Nanobody substitutions against a GIY-YIG domain protein

The target is a GIY-YIG domain-containing protein from Candidatus Pacearchaeota.

Target sequence: MAWGRKKSGSVYFLRSTRANGAKQTYTGSTTRSVSTRLGEHKKSIGTKKSWVGRGTGVRLIGSFPSKNPRKAEATIKMRRRERFGY

Starting nanobody, numbered sequentially along the chain: QVKLQQSGGGLVQPGGSLRLSCAASESIFFILEAGWYRQAPGNQRELVATISYFGRTNYADSVKGRFTISRDNAKNTVYLQMNNLEPGDTAVYYCNLEAVTRDYRLPAYWGQGTQVTVSS

Here is the predicted structure of the unmutated complex.
Amino acid sequence: MAWGRKKSGSVYFLRSTRANGAKQTYTGSTTRSVSTRLGEHKKSIGTKKSWVGRGTGVRLIGSFPSKNPRKAEATIKMRRRERFGY
Amino acid sequence: QVKLQQSGGGLVQPGGSLRLSCAASESIFFILEAGWYRQAPGNQRELVATISYFGRTNYADSVKGRFTISRDNAKNTVYLQMNNLEPGDTAVYYCNLEAVTRDYRLPAYWGQGTQVTVSS
């Protein structure tokens, strides 16, 4: 059975420390290893080029495999937006 | 909808042990990060311990070596084993859970609280 044409990968969750010290959860996806993607996020800290990069630190707090990780990530982000009313 | 049920508190003599449990509802896909917090009367709620999805733990200095946080992912349950209890551990203990639901929501919830009393 084939599930679309999307490449398998992972959805992952980071705990980001924001510039004001607050902690927030970032949702991402990757078709590479989560550890590779986490390393890229950590290198982005302080660059101000991404949401994670505008923070002061990150750590991995979980992940799960997905046959369509981009769609799963998008669904999670959409449901968070519905919760907050926009 | 995620609901948390706490159990395992009570009255214990100094040097005793208790195990707290915090069970999440059947709607949870898995727990991302969980923690135990405590609040004594007149004090702010303080962090006791956290555990990540991968089992990484962190502890307050006041409980290191005496308390152990653990998780059972099959049961969506988090535990706090408390050994060598001291009167200063007396507080209401709250679990906090950040989770992923099966419909891809990321709720964060607090348990109802469990009283732990260490009294000679």

All structures and binding effects here are computed predictions, not measurements.

1. Binder Leu32, in CDR1, rests against target Phe13, Ile61 and Gly62. Is p.Leu32Val likely to gain or lose affinity? Prediction: likely to lose a great deal. The candidate has no reliable bound pose and is dropped. Valine is one carbon shorter and branches nearer the backbone, but the cause of the loss is unclear.

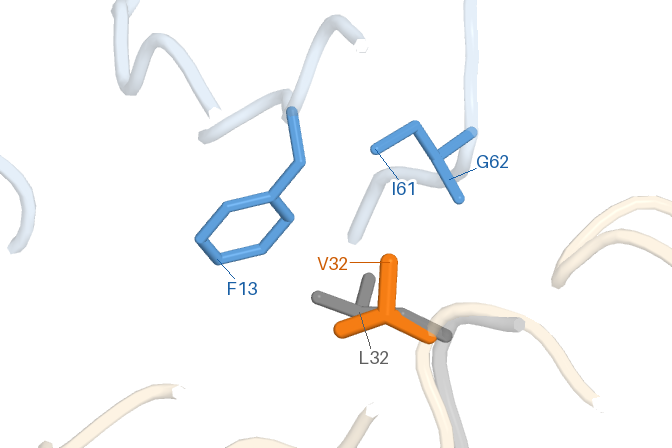
p.Leu32Val beside target Phe13, Ile61 and Gly62, with the old side chain gray, the new one orange and target residues blue. Throughout, dashed lines are the polar contacts of just the one model drawn; only those that persist from model to model count as bonds in the text.

2. Binder Arg105, in CDR3, lies against target Arg79, putting two positive charges close together. How does p.Arg105Ser rate when paired with p.Leu32Val? Prediction: most likely very harmful. Again the binder has no dependable placement. Serine removes the like charge, along with most of the side chain, and does not rescue the valine variant.

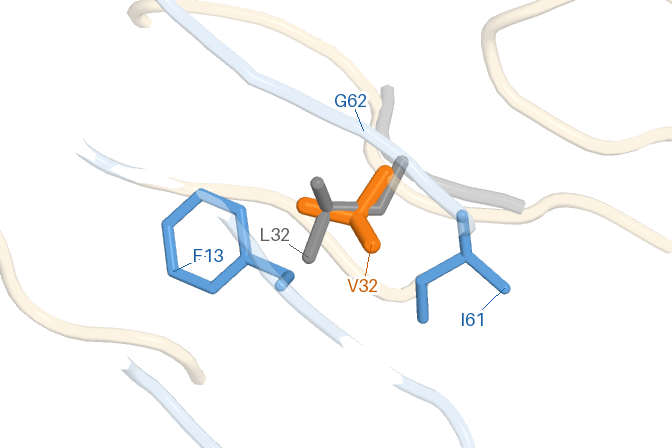
p.Leu32Val with target Phe13, Ile61 and Gly62.

3. Binder Tyr104, in CDR3, fits against target Phe64, Ala72, Thr75 and Ile76. Does p.Tyr104Trp make a worse binder than the working design, which is still the starting sequence? Prediction: yes, far worse. No convincing complex emerges. Tryptophan's double ring may be too bulky for this spot against the target helix.

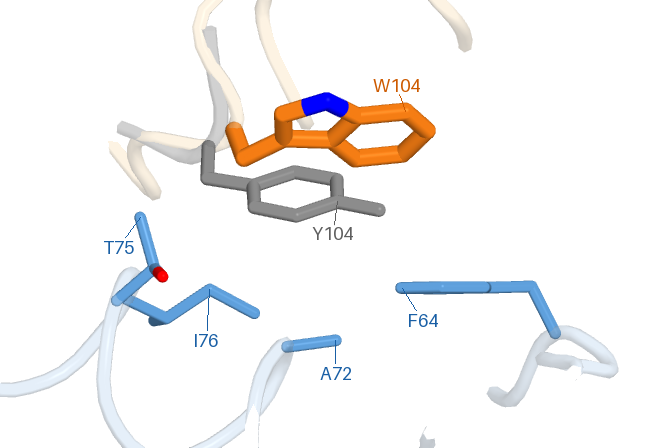
p.Tyr104Trp overlaid on the working design's pose, with target Phe64, Ala72, Thr75 and Ile76.

4. Is the binder stronger with p.Tyr104Leu, which puts a branched aliphatic side chain against those same four target residues? Prediction: no, weaker. The pose is uncertain. Leucine is hydrophobic, but it may not cover this patch as well as a flat ring does.

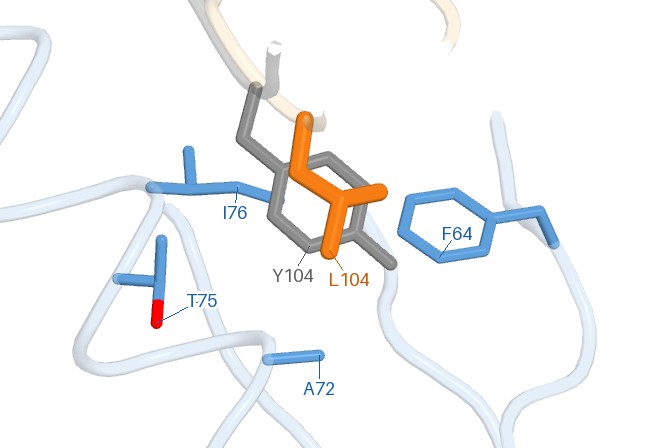
p.Tyr104Leu with target Phe64, Ala72, Thr75 and Ile76.

5. Is p.Tyr104Phe, which keeps the ring at this patch and removes only the hydroxyl, good or bad for binding? Prediction: bad. The binder's placement is doubtful, and the working design stays. Tyrosine shows no hydrogen bond to the target, so its contacts do not explain the loss.

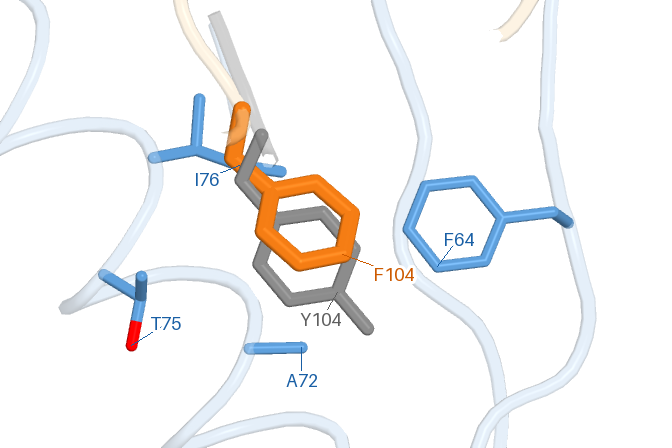
p.Tyr104Phe with target Phe64, Ala72, Thr75 and Ile76.

6. In CDR1, binder Phe30 touches target Phe13 and Phe64, while Leu32 shares Phe13 and reaches Ile61 and Gly62. Are p.Phe30Leu and p.Leu32Phe together likely to gain or lose affinity? Prediction: likely to lose heavily. No trustworthy pose results. The swap preserves composition, which suggests that the ring's location matters, though either substitution could be responsible.

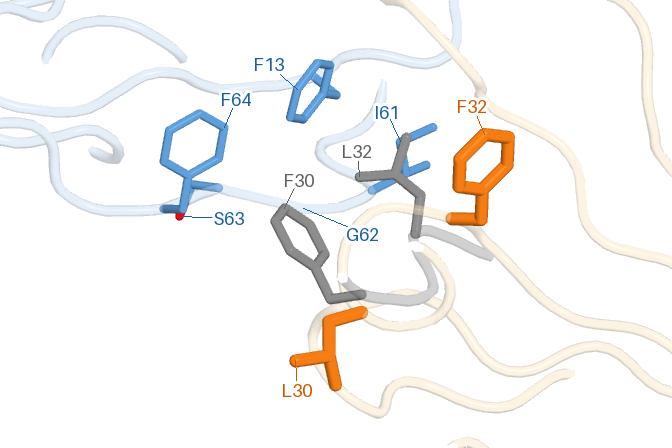
p.Leu32Phe and p.Phe30Leu overlaid on the working design's pose, with target Phe13, Ile61, Gly62, Ser63 and Phe64.

7. Binder Glu98, in CDR3, forms a salt bridge with target Arg15 and a hydrogen bond with Thr25, and binder Arg105 sits against target Arg79. How do p.Glu98Tyr and p.Arg105His rate together? Prediction: most likely harmful. The complex is poorly defined. Tyrosine cannot form the salt bridge and needs more room, but its effect cannot be separated from the histidine's.

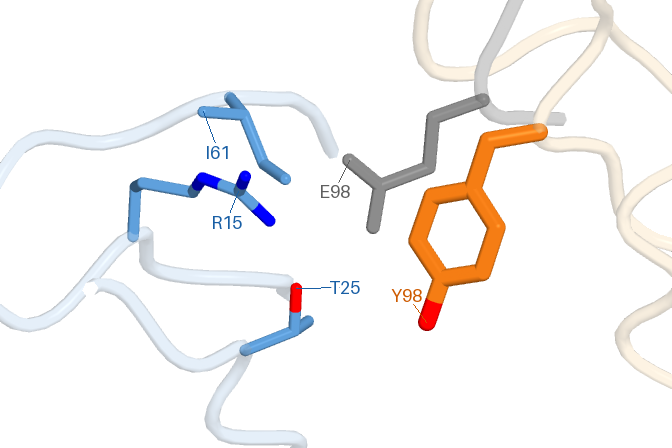
p.Glu98Tyr with target Arg15, Thr25 and Ile61.

8. Binder Phe54, in CDR2, lies on target Leu60 and Gly62, and binder Tyr104 occupies its patch by the helix. Does combining p.Phe54Ser with p.Tyr104Phe make a worse binder? Prediction: no, it binds about the same, and the working design stays. Ser54 makes no lasting contact, while Phe104 retains all four of tyrosine's partners. Neither the ring at 54 nor the hydroxyl at 104 seems indispensable, though it is unclear why the pair outperforms p.Tyr104Phe alone.

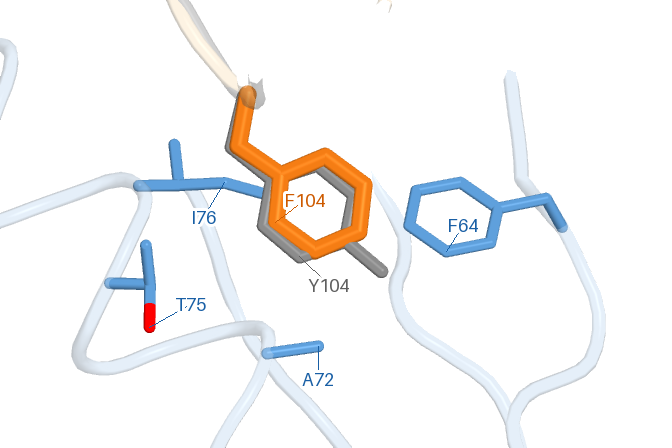
p.Tyr104Phe with target Phe64, Ala72, Thr75 and Ile76.

9. Neither binder Asn58, in CDR2, nor Pro107, in CDR3, touches the target consistently. Is the candidate with p.Asn58Gln and p.Pro107Leu stronger? Prediction: yes, stronger, and it becomes the working design. Gln58 still makes no regular contact, but Leu107 reaches target Arg83, and binder Phe54 picks up target Ile61. Replacing rigid proline may let the loop settle against the helix, although neither substitution is tested alone.

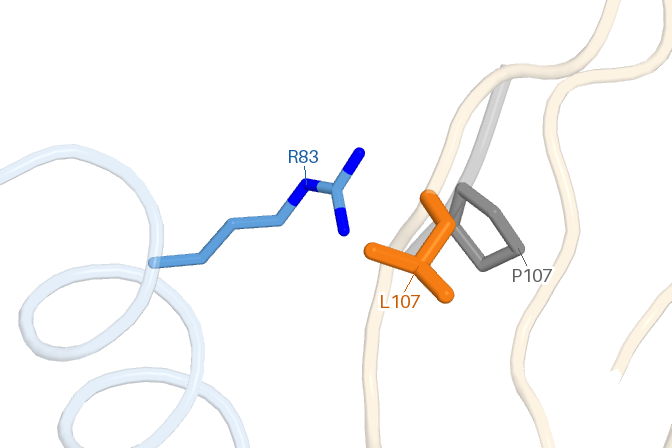
p.Pro107Leu with target Arg83.

10. Binder Tyr53, in CDR2, covers target Gly62, and Leu106, in CDR3, now contacts target Phe13 and Arg80. Are p.Tyr53Phe and p.Leu106Ala good or bad for binding? Prediction: bad, so the pair is dropped. Phe53 keeps Gly62. Ala106 still touches Phe13 and makes a backbone hydrogen bond to Arg80, but no longer packs against that arginine, and binder Phe30 loses Phe13. Thinner hydrophobic cover around Phe13 is a plausible cause, though the missing hydroxyl may contribute.

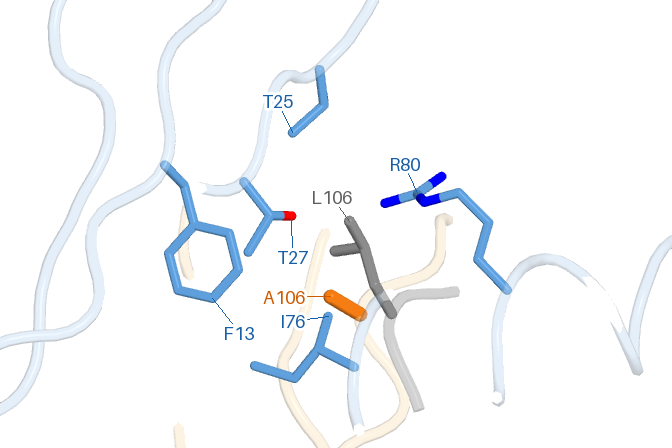
p.Leu106Ala with target Phe13, Thr25, Thr27, Ile76 and Arg80.

11. Binder Glu98 engages target Arg15 and Thr25, while Tyr104 meets target Phe64, Ala72, Thr75 and Ile76. Are p.Glu98Tyr and p.Tyr104Gln likely to gain or lose affinity? Prediction: likely to lose a lot. The candidate finds no credible pose. It gives up a charge pair and puts a polar amide on a mostly nonpolar patch, and either could hurt.

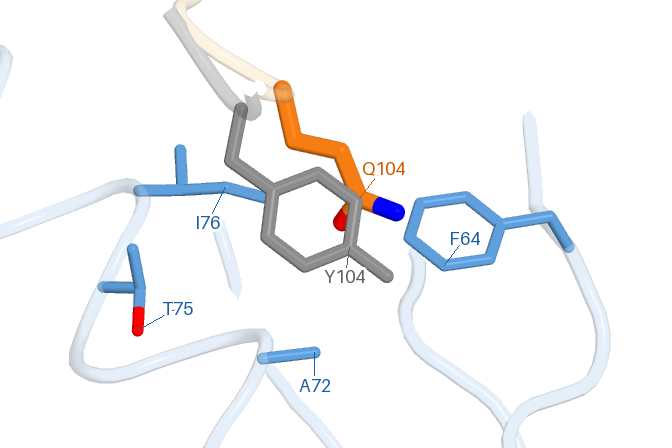
p.Tyr104Gln overlaid on the working design's pose, with target Phe64, Ala72, Thr75 and Ile76.

12. Binder Phe30 contacts target Phe13 and Phe64, and binder Arg105 adjoins target Arg79. How do p.Phe30Leu and p.Arg105Pro rate? Prediction: most likely very harmful. The binding mode is unresolved. Leucine gives up aromatic packing and proline may distort CDR3. Both candidates with Leu30 fare badly, but each carries a second substitution.

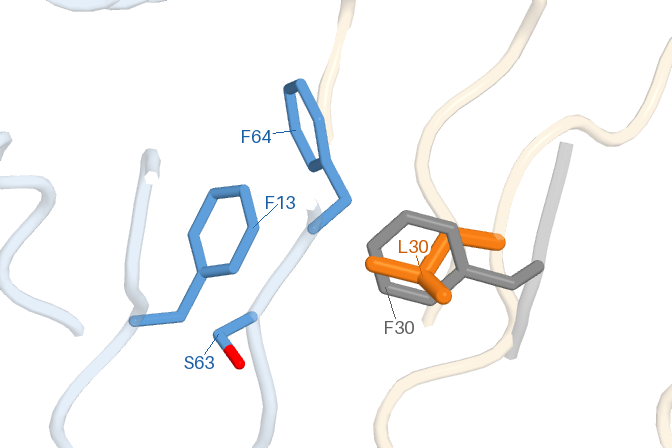
p.Phe30Leu with target Phe13, Ser63 and Phe64.

13. Binder Asp103, in CDR3, makes a backbone hydrogen bond to target Arg79, and Glu98 holds target Arg15 and Thr25. Do p.Glu98Met and p.Asp103Thr make a worse binder? Prediction: no, it binds about the same, and the working design is unchanged. Thr103 keeps the hydrogen bond, but Met98 only grazes Thr25. The Arg15 salt bridge from position 98 is gone, as is the one between binder Glu33 and target Arg59. New contacts from binder Phe30 to target Gly62 and Ser63 may compensate.

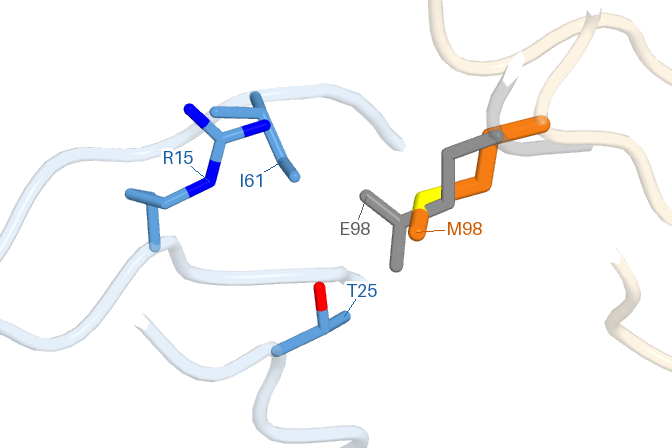
p.Glu98Met with target Arg15, Thr25 and Ile61.

14. Binder Leu32 still sits on target Phe13, Ile61 and Gly62, in a design that now carries Gln58 and Leu107. Is the p.Leu32Val candidate stronger? Prediction: yes, stronger, and it becomes the working design. Val32 keeps Phe13 and Ile61 but releases Gly62. Binder Phe30 gains target Gly62 and Ser63, and binder Ser52 gains Ile61, while Tyr104 loses target Phe64. The smaller side chain may let its neighbours move closer. Since it fares so badly in the starting sequence, the benefit apparently depends on the substitutions at 58, 107 or both.

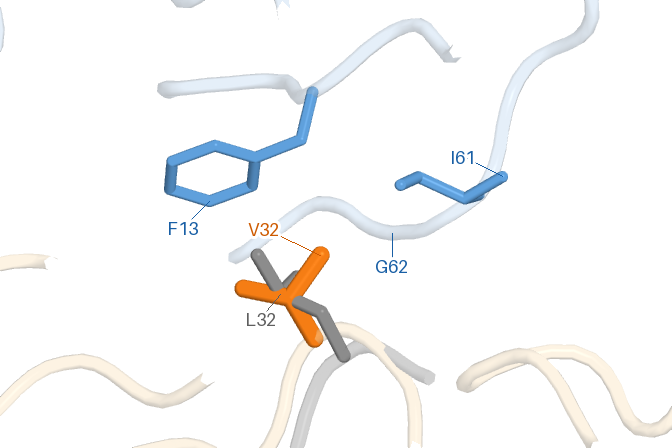
p.Leu32Val with target Phe13, Ile61 and Gly62.

15. In CDR2, binder Ser52 touches target Ile61, and Tyr53 covers Gly62 while forming a backbone-to-backbone hydrogen bond with Ile61. Are p.Ser52Lys and p.Tyr53Met good or bad for binding? Prediction: very bad. No reliable complex forms, and the pair is dropped. Lysine may crowd this close approach and bring positive charge near target Arg15 and Arg59, while methionine lacks a flat ring to lay over glycine.

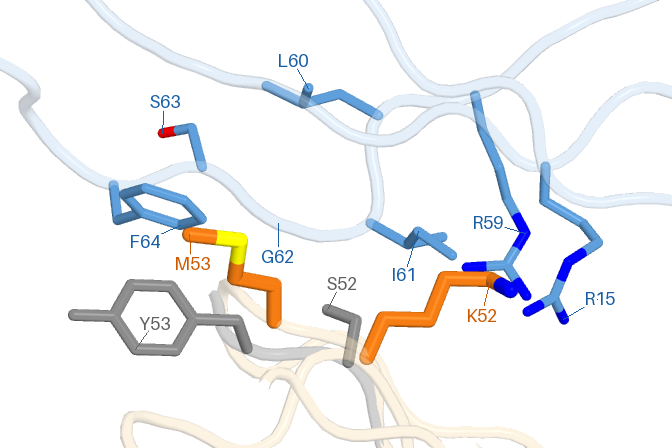
p.Tyr53Met and p.Ser52Lys overlaid on the working design's pose, with target Arg15 and Arg59 through Phe64.

16. Binder Arg105 still abuts target Arg79 and now forms a salt bridge with Glu82, while binder Leu107 touches target Arg83 and Phe84. Are p.Arg105Leu and p.Leu107Asp likely to gain or lose affinity? Prediction: likely to gain, and both are kept. Leu105 gives up the salt bridge but lies along target Arg79, Arg80 and Arg83. Asp107 retains Phe84, and binder Leu106 adds a backbone hydrogen bond to Arg80. Leucine can pack against arginine's hydrocarbon stem without repulsion, and a more negative loop probably suits this basic helix. The two contributions cannot be separated.

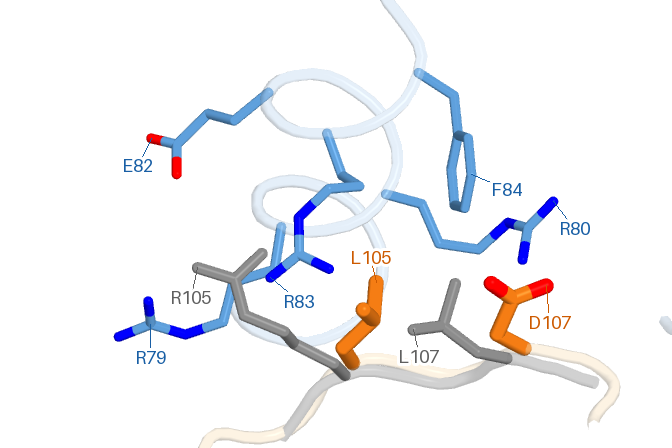
p.Arg105Leu and p.Leu107Asp with target Arg79, Arg80, Glu82, Arg83 and Phe84.

Candidate 16 is the best design overall, with a confidently modelled interface and far better predicted binding than the start. It carries p.Leu32Val, p.Asn58Gln, p.Arg105Leu and p.Pro107Asp.

Final sequence: QVKLQQSGGGLVQPGGSLRLSCAASESIFFIVEAGWYRQAPGNQRELVATISYFGRTQYADSVKGRFTISRDNAKNTVYLQMNNLEPGDTAVYYCNLEAVTRDYLLDAYWGQGTQVTVSS

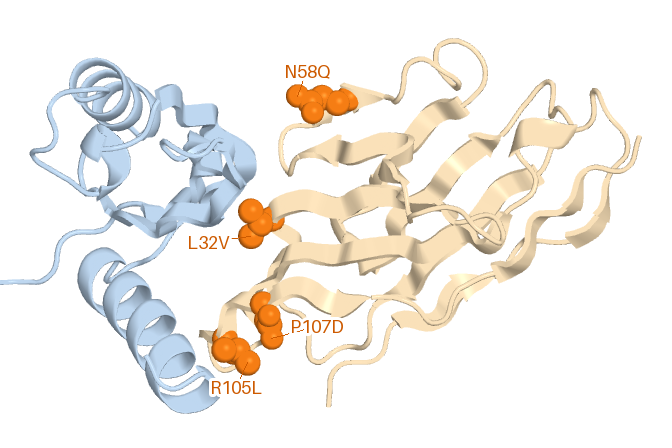
The final complex, with the target pale blue, the binder pale orange and side chains that differ from the start as orange spheres.

For this target, the predictions favor hydrophobic cover over the strand surface at Phe13 and Ile61 through Phe64. Binder Phe29, Phe30, Val32, Tyr53, Phe54, Val100 and Leu106 supply it, with a small serine at 52. Valine at 32 is favored only after positions 58 and 107 have changed. Binder Glu33 and Glu98 complement target Arg15 and Arg59, although the candidate with Met98 holds level.

On the helical side, the predictions favor tyrosine at binder position 104 against target Ala72, Thr75 and Ile76. Position 103 offers a backbone hydrogen bond with either aspartate or threonine. Leucine at 105, paired with aspartate at 107, suits the target's run of arginines.

They argue against tryptophan or leucine at 104. With less certainty, because these come only in pairs, they also disfavor Leu30, Phe32, Lys52 with Met53, Tyr98, Gln104, Pro105 and Ala106 with Phe53 in the binder.